The target is TusB from Thalassotalea, a subunit of a sulfurtransferase complex. The binder is a 117-residue nanobody, numbered sequentially along its chain, as is the target.

Target sequence: MANLHIIRSSGFTHGKLQQCLATVIDDDAILLIDDGVYNLNHPELLKVIGSRPLFALEEHVIARGLTPSRSEVKYCDYNKFVALTLDADKVITWQ

Starting nanobody: QVQLQESGGGLVQPGGSLRLSCAASGSTFNILLMGWYRQAPGKQRELVAAIFYDGGTSYADSVKGRFTISRDNAKNTVYLQMNSLKPEDTAVYYCTAIVYGQSGKYWGQGTQVTVSS

The predicted pose of the binder on its target:
Amino acid sequence: MANLHIIRSSGFTHGKLQQCLATVIDDDAILLIDDGVYNLNHPELLKVIGSRPLFALEEHVIARGLTPSRSEVKYCDYNKFVALTLDADKVITWQ
Amino acid sequence: QVQLQESGGGLVQPGGSLRLSCAASGSTFNILLMGWYRQAPGKQRELVAAIFYDGGTSYADSVKGRFTISRDNAKNTVYLQMNSLKPEDTAVYYCTAIVYGQSGKYWGQGTQVTVSS
Repeated sequence: MANLHIIRSSGFTHGKLQQCLATVIDDDAILLIDDGVYNLNHPELLKVIGSRPLFALEEHVIARGLTPSRSEVKYCDYNKFVALTLDADKVITWQ
Repeated sequence: QVQLQESGGGLVQPGGSLRLSCAASGSTFNILLMGWYRQAPGKQRELVAAIFYDGGTSYADSVKGRFTISRDNAKNTVYLQMNSLKPEDTAVYYCTAIVYGQSGKYWGQGTQVTVSS
């Protein structure tokens, strides 16, 4: 019943990661897709890793040459992606 | 702000085929996914298939290999091709759309599919 925040851009090139992190409340979850998966190595995300549900679309991780290796991250397929969007109260996109 | 109109339901014998259509109207804004849910009497709605903005697809295990979701972006329409239909596929099929933003979940009114000999 929390919000789902979808981050589609890299915090290395855009300010959306920092904006999202300043906005999330309660049990809000974060899902990384597209270039947002580069945030898996971003220092600002790593500072708070493990403090809330964090997902990454595995297809996009692998497509960008990244390794889905962080135990604090749930790497998901499209089935889980659709479940996350339907379970969320609102879906908010940072792109 | 988005209206969804389903069509293509009906009565079919086991082993038969139907093609459902869902046309989206109202806004041409950022659709994250479109898809199909079904609800049989006395049961909860369940996901059947979804197609995402990037072409990714999701299918329930019970329909995998029998149902195919596709999209015609020029018509803002998704299709569900349902082959090898079984009596347990009998349900009302609802089109759904999820769009980016705070108000983001929309449902159609449903179309009945009945698989019976």

The site on TusB combines helix residues (H60, Y78, N79, F81, V82, T85, L86), strand residues (I6, I33, K90 to T93) and loop residues (R8, D34, A88, D89, Q95). At the start, the nanobody's CDR1 and framework lie against target F81, V82, T85 and L86. CDR2 spans the surface from R8 and D34 to Y78 and V82, while CDR3 runs from T85 to T93.

All structures and binding effects here come from computational prediction, not from laboratory tests. Each mutant is built on and compared with the incumbent, the best design so far.

## Mutant 1: G101->Y

Carrying G101->Y in CDR3, the complex is predicted to be about as stable as the incumbent. The glycine only grazes target V91, and the tyrosine finds no lasting partner, so the ring seems tolerated but unused. The starting design stays.

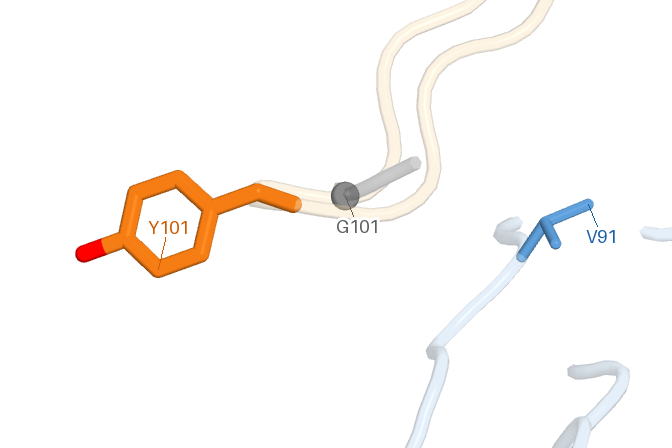
G101->Y beside target V91, with the old residue in gray, the new in orange and the target in blue. Each close-up shows one of several predicted models, with close polar atoms joined by dashes; some don't hold up in repeat predictions, and the text doesn't count them.

## Mutant 2: S58->L

When S58->L is introduced into CDR2, predicted binding is greatly weakened. The serine rests against target Y78 and N79 and hydrogen bonds to N79. With leucine, the nanobody cannot be placed reliably, so its contacts are unknown. The larger side chain may simply lack room. The mutation is dropped.

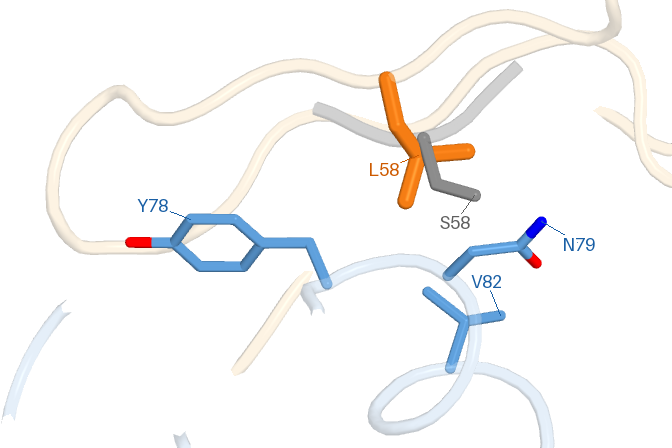
S58->L with target Y78, N79 and V82.

## Mutant 3: Y100->F

For Y100->F in CDR3, the call is a large predicted improvement. The tyrosine touches only target T93, whereas phenylalanine also reaches R8 and I33, and the backbone of binder G101 gains a hydrogen bond to T93. Without a hydroxyl that is costly to bury, the ring probably settles further into this patch. This mutant becomes the incumbent.

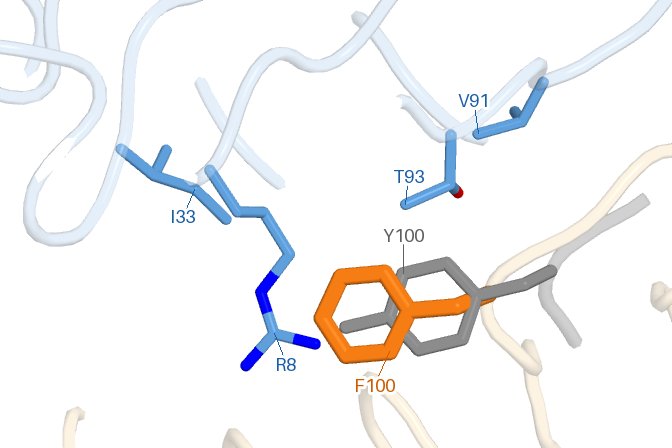
Y100->F with target R8, I33, V91 and T93.

## Mutant 4: F52->L + D54->I + G101->F + K105->H

Carrying F52->L + D54->I + G101->F + K105->H, the modelled complex is far less stable than the incumbent. In CDR2, L52 keeps the contacts with target Y78, F81 and V82, but I54 cannot hydrogen bond to H60 or Y78. In CDR3, F101 meets target Q95 and loses the bond to T93, while H105 gives up the lysine's bonds to the target backbone at T85, L86 and A88. Lost polar contacts are a plausible cause, though no single mutation can be blamed. None is kept.

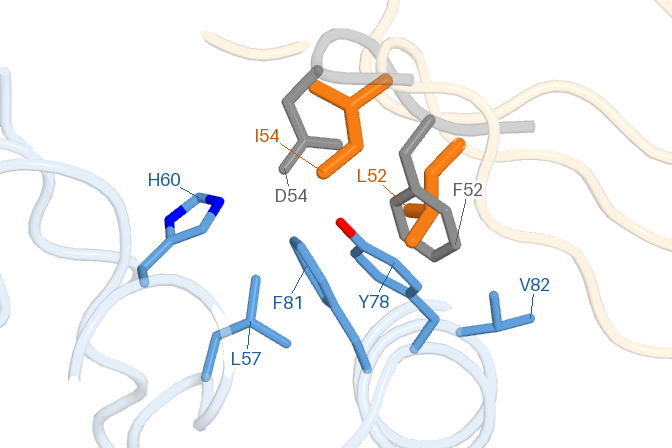
F52->L + D54->I with target H60, Y78, F81 and V82.

## Mutant 5: F100->I

When F100->I is introduced, binding is predicted to fall sharply. Isoleucine retains target T93 but lets go of R8 and I33, and the bond from binder G101 to T93 disappears. A short, branched side chain apparently cannot cover the same surface as a flat ring. F100 stays.

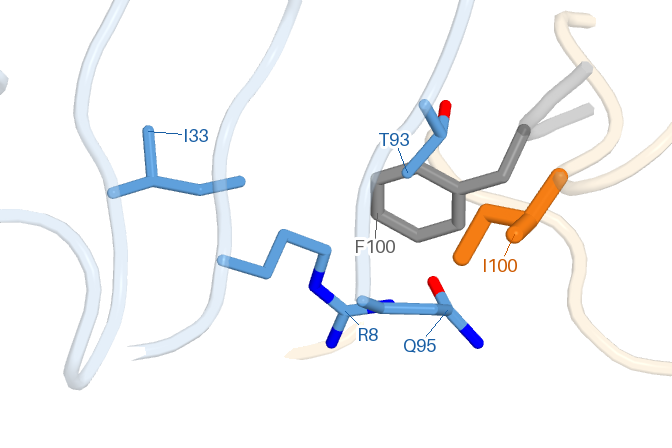
F100->I with target R8, I33, T93 and Q95.

## Mutant 6: Y53->H

For Y53->H in CDR2, the predicted call is weaker binding. Histidine preserves the tyrosine's hydrogen bond to target D34 but no longer touches I33. Binder L33 and I98 also lose target V82 and L86, respectively. The smaller ring seems to cover the polar part of the job without the hydrophobic part. Y53 stays.

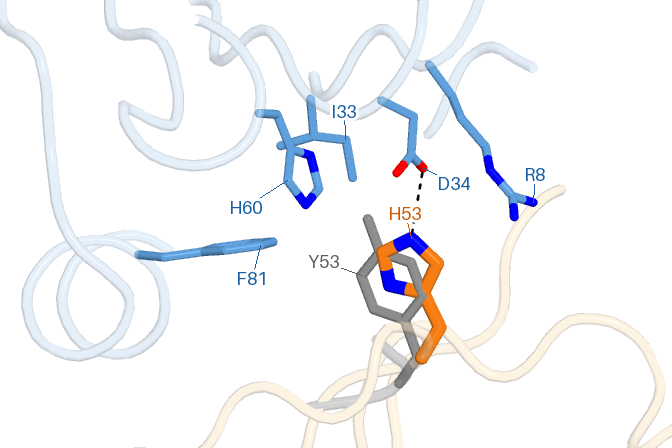
Y53->H with target R8, I33 and D34.

## Mutant 7: D54->R

Carrying D54->R, the complex is expected to be much less stable than the incumbent. The aspartate hydrogen bonds to target H60 and Y78. Arginine abandons both and forms a salt bridge with D34, which brings it close to the positively charged R8. The new ion pair probably cannot repay the lost bonds and the repulsion. D54 stays.

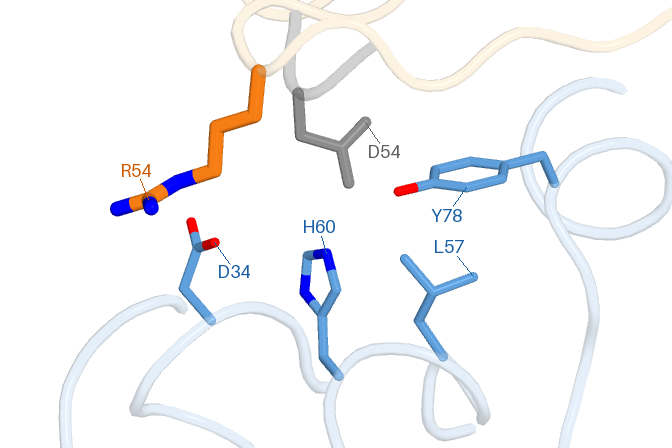
D54->R with target D34, H60 and Y78.

## Mutant 8: F100->L

When F100->L is introduced, modelled binding is greatly weakened. Leucine keeps target R8 and T93 and adds Q95, but misses I33. Since isoleucine misses it too, the position seems to need the reach of an aromatic ring, beyond mere hydrophobicity. The incumbent stands.

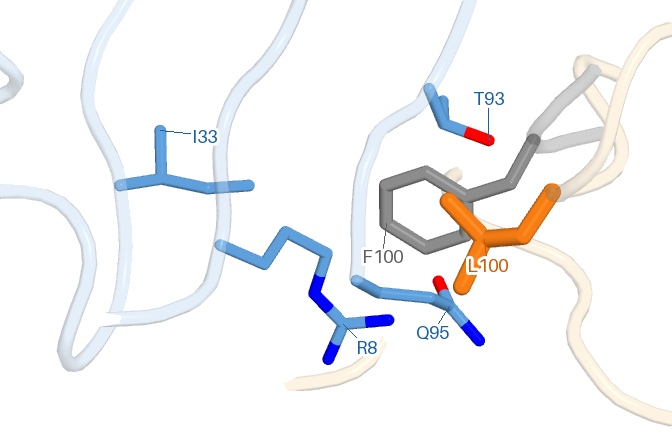
F100->L with target R8, I33, T93 and Q95.

## Mutant 9: Y53->I

For Y53->I, the call is a large predicted loss. Isoleucine merely brushes target R8, giving up both I33 and the hydrogen bond to D34. Binder D54 now lies near the like-charged target D34, and binder F100 slips off I33. The milder loss with histidine suggests that the bond to D34 helps position CDR2. The mutation is dropped.

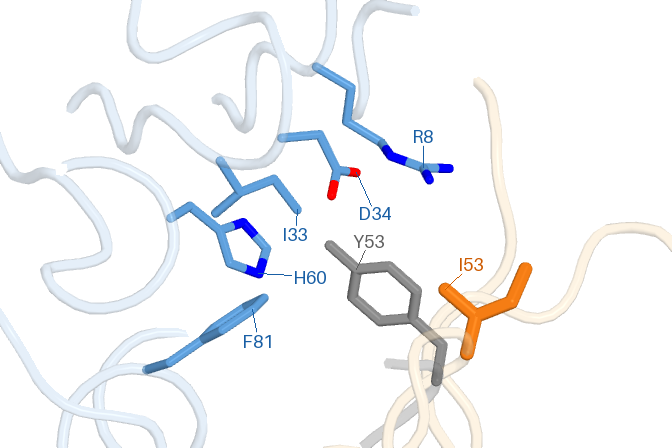
Y53->I with target R8, I33 and D34.

## Mutant 10: A50->L

Carrying A50->L in CDR2, the predicted complex is far less stable than the incumbent. Like alanine, leucine makes only marginal contact with target V82. Meanwhile, binder L33 and L47 lose V82, and S58 no longer rests against target N79. The added bulk may displace its neighbours, and new CDR3 contacts with target I6 and D89 do not compensate. A50 stays.

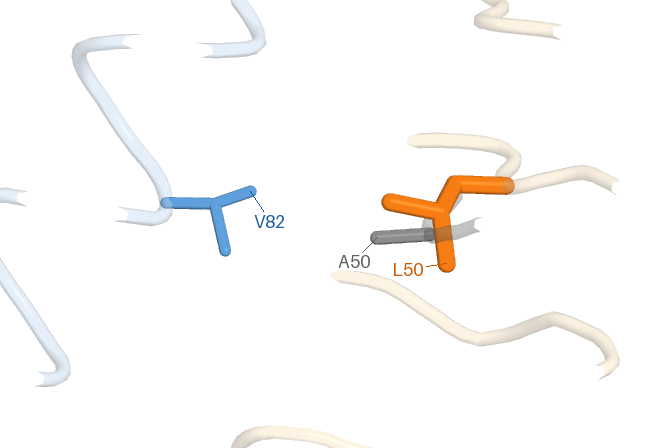
A50->L beside target V82.

## Mutant 11: D54->N

When D54->N is introduced, predicted binding is weakened. Asparagine still hydrogen bonds to target H60 and Y78, though it no longer nestles against the Y78 ring. The two side chains are almost the same shape, so the charged carboxylate may be the stronger acceptor here. The incumbent is unchanged.

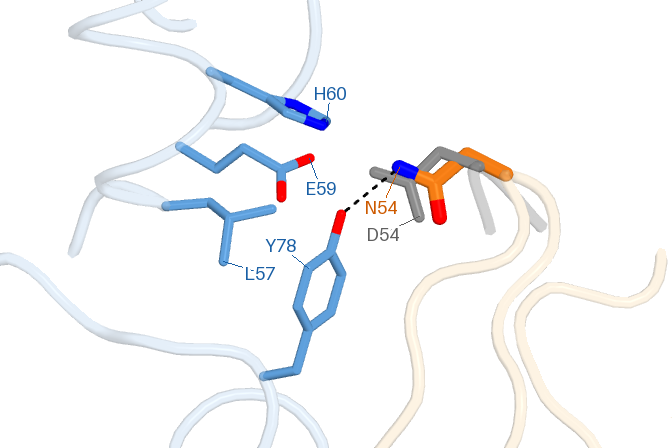
D54->N with target E59, H60 and Y78.

## Mutant 12: D54->S

For D54->S, the computed call is much weaker binding. Serine makes neither hydrogen bond and only skims target Y78, presumably because it is too short. Among the single mutations at this position, only asparagine keeps both bonds, and it costs the least. D54 remains.

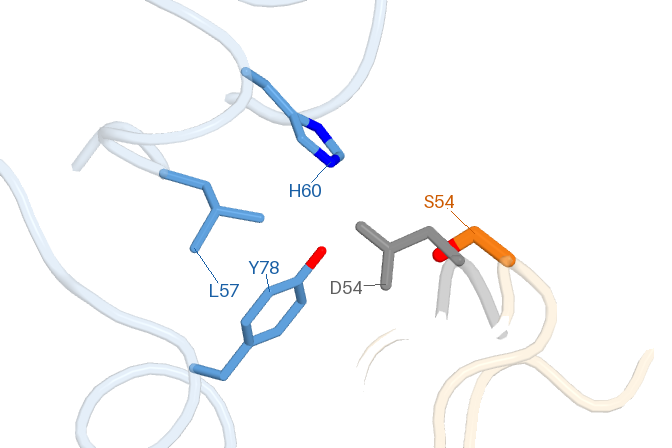
D54->S with target L57, H60 and Y78.

## Mutant 13: Y59->L

Carrying Y59->L in CDR2, the modelled complex appears as stable as the incumbent. The tyrosine has only slight contact with target N79, and L59 hydrogen bonds to it through the backbone. That bond needs no particular side chain, which may explain the indifference. Y59 is retained.

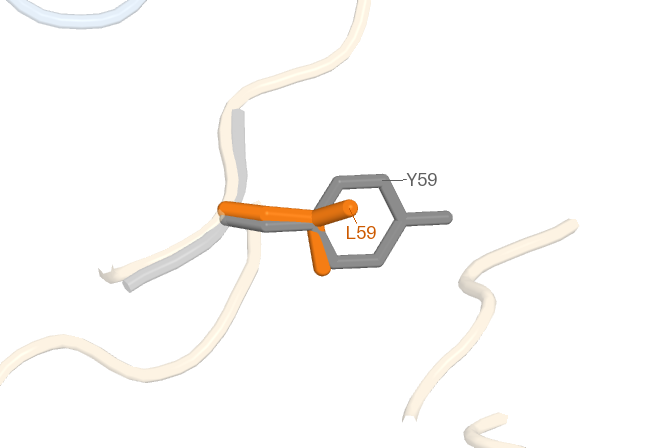
Y59->L, with no target residue close enough to be drawn.

## Mutant 14: F52->T + G56->D + I98->L + K105->A

When F52->T + G56->D + I98->L + K105->A is introduced, predicted binding drops steeply. No dependable binding arrangement emerges, so new contacts cannot be read. The set removes the ring lying on target Y78, F81 and V82, adds a charge near Y78, reshapes the contact with T85 and L86, and deletes the amine that bonds to the target backbone. Their shares cannot be separated, and all are dropped.

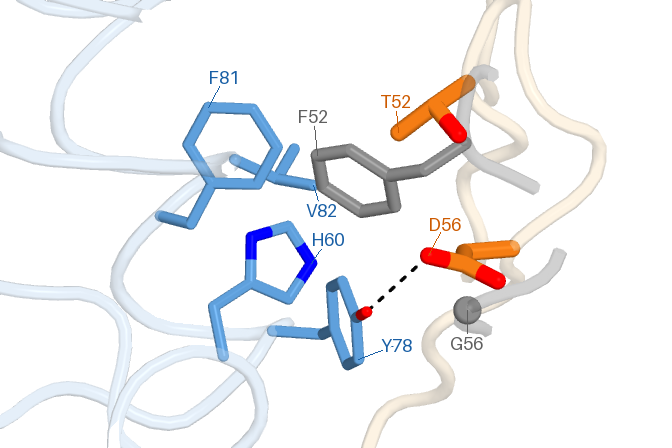
F52->T + G56->D with target H60, Y78, F81 and V82.

## Mutant 15: L33->M + Y53->H + G56->S + F100->L

For L33->M + Y53->H + G56->S + F100->L, the predicted call is a large loss. S56 gains a hydrogen bond to target Y78, and H53 bonds to R8 and D34. However, both H53 and L100 lose target I33, and M33 in CDR1 hardly reaches V82. Y53->H and F100->L are each unfavorable alone and probably contribute, leaving the other two effects unresolved. The incumbent stands.

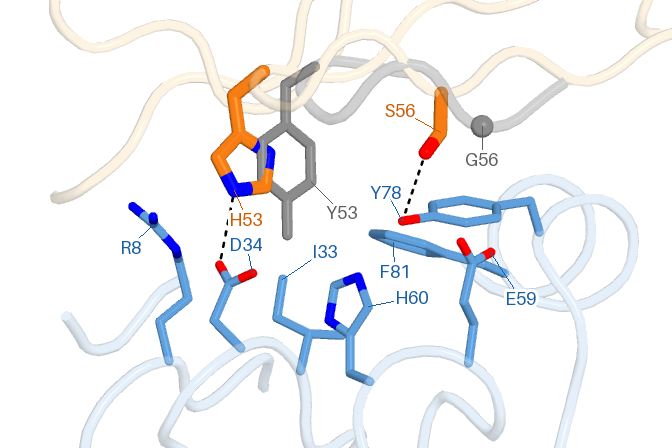
Y53->H + G56->S with target R8, I33, D34 and Y78.

## Mutant 16: L33->Y

Carrying L33->Y in CDR1, the complex is predicted to be more stable than the incumbent. Tyrosine keeps the leucine's contact with target V82 and extends to T85, touching it and hydrogen bonding to it. A ring with a polar tip seems to suit this valine and threonine pair, even though binder I98 and K105 lose contacts with target L86. This mutant becomes the incumbent.

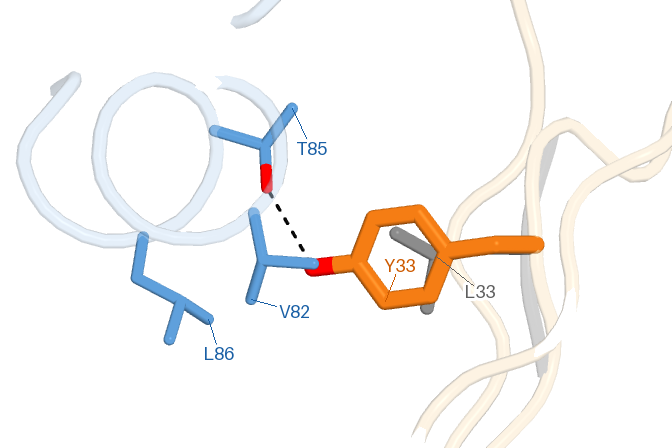
L33->Y with target V82, T85 and L86.

## Mutant 17: S58->E

When S58->E is introduced, expected binding is greatly weakened. The nanobody adopts a different pose, in which glutamate has no consistent partner and the serine's contacts with target Y78 and N79 are gone. Both a charged and a hydrophobic replacement have now fared poorly, which points to size as the shared problem. The mutation is dropped.

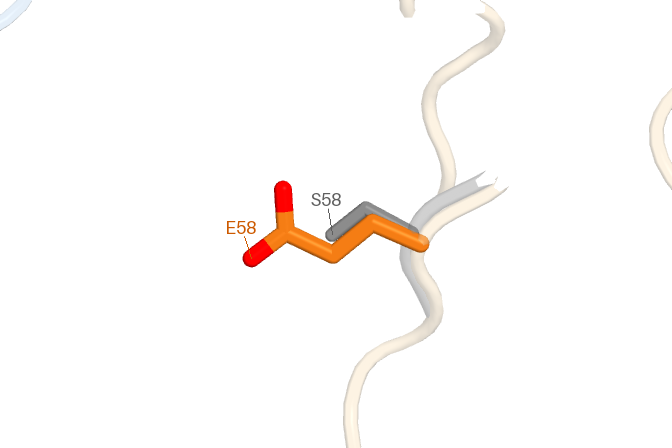
S58->E, with the old binder laid onto the new pose and no target residue close enough to be drawn.

## Mutant 18: S58->A + Q102->D + S103->E + G104->H

For S58->A + Q102->D + S103->E + G104->H, the call is a predicted improvement. A58 stays against target Y78 and N79 without the serine's hydrogen bond, consistent with small size mattering most. In CDR3, E103 turns a faint contact with target K90 into a salt bridge, D102 loses a backbone bond to V91, and H104, like the glycine, has no regular partner.

Elsewhere, binder K105 regains its bond to target L86, and framework Y37 and W107 add contacts with V82 and L86, respectively. The salt bridge is a plausible contributor, but no mutant isolates it. All four mutations pass into the new incumbent.

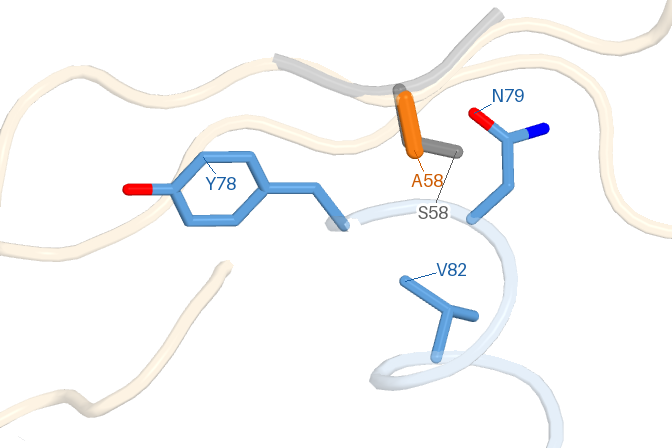
S58->A with target Y78, N79 and V82.

## Mutant 19: F52->A

Carrying F52->A, the modelled complex is less stable than the incumbent. Alanine keeps target Y78 but cannot reach F81 or V82, and binder L47 also loses V82. Removing the ring probably leaves this hydrophobic patch underfilled. F52 stays.

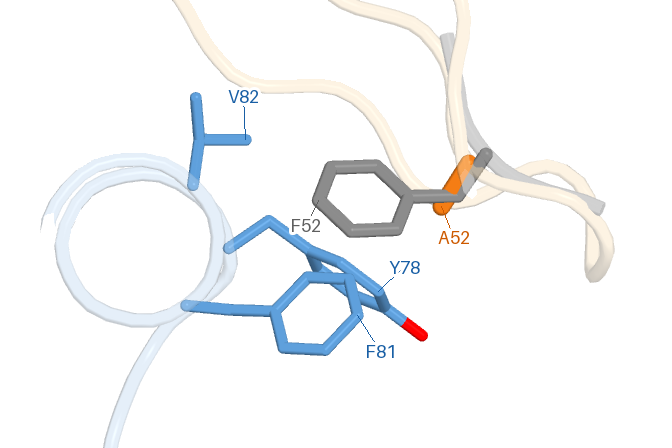
F52->A with target Y78, F81 and V82.

## The resulting design

Mutant 18 is the best overall, carrying L33->Y + S58->A + Y100->F + Q102->D + S103->E + G104->H. Its interface is modelled with confidence, and it is predicted to bind far better than the starting nanobody.

Final nanobody: QVQLQESGGGLVQPGGSLRLSCAASGSTFNILYMGWYRQAPGKQRELVAAIFYDGGTAYADSVKGRFTISRDNAKNTVYLQMNSLKPEDTAVYYCTAIVFGDEHKYWGQGTQVTVSS

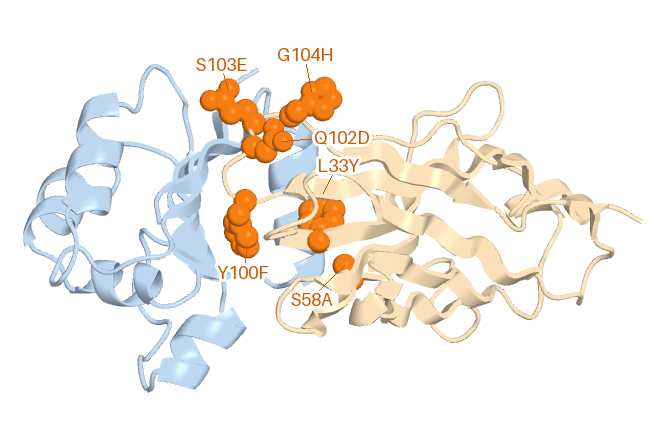
The whole final complex, with the target in pale blue, the binder in pale orange and side chains that differ from the start as orange spheres.

## What TusB wants from a binder

The predictions favor aromatic side chains at four binder positions, each matched to its patch. Phenylalanine at 100 covers target R8, I33 and T93, and phenylalanine at 52 covers Y78, F81 and V82. Tyrosine is favored where its hydroxyl has a partner: at 53 for target D34, and at 33 for T85.

Among polar contacts, they favor aspartate at 54, bonded to target H60 and Y78. The best design also has lysine at 105 bonding to the target backbone and glutamate at 103 pairing with K90, though neither is tested alone. Binder L32, Y37, L47 and W107 complete the hydrophobic cover over target F81, V82 and L86.

Binder positions 50 and 58 appear to need small side chains, while 59 and 101 each tolerate the one single substitution tried. The predictions argue against added bulk at 50 or 58, aliphatic replacements for the rings at 52, 53 and 100, and a positive charge at 54, where it would approach target R8.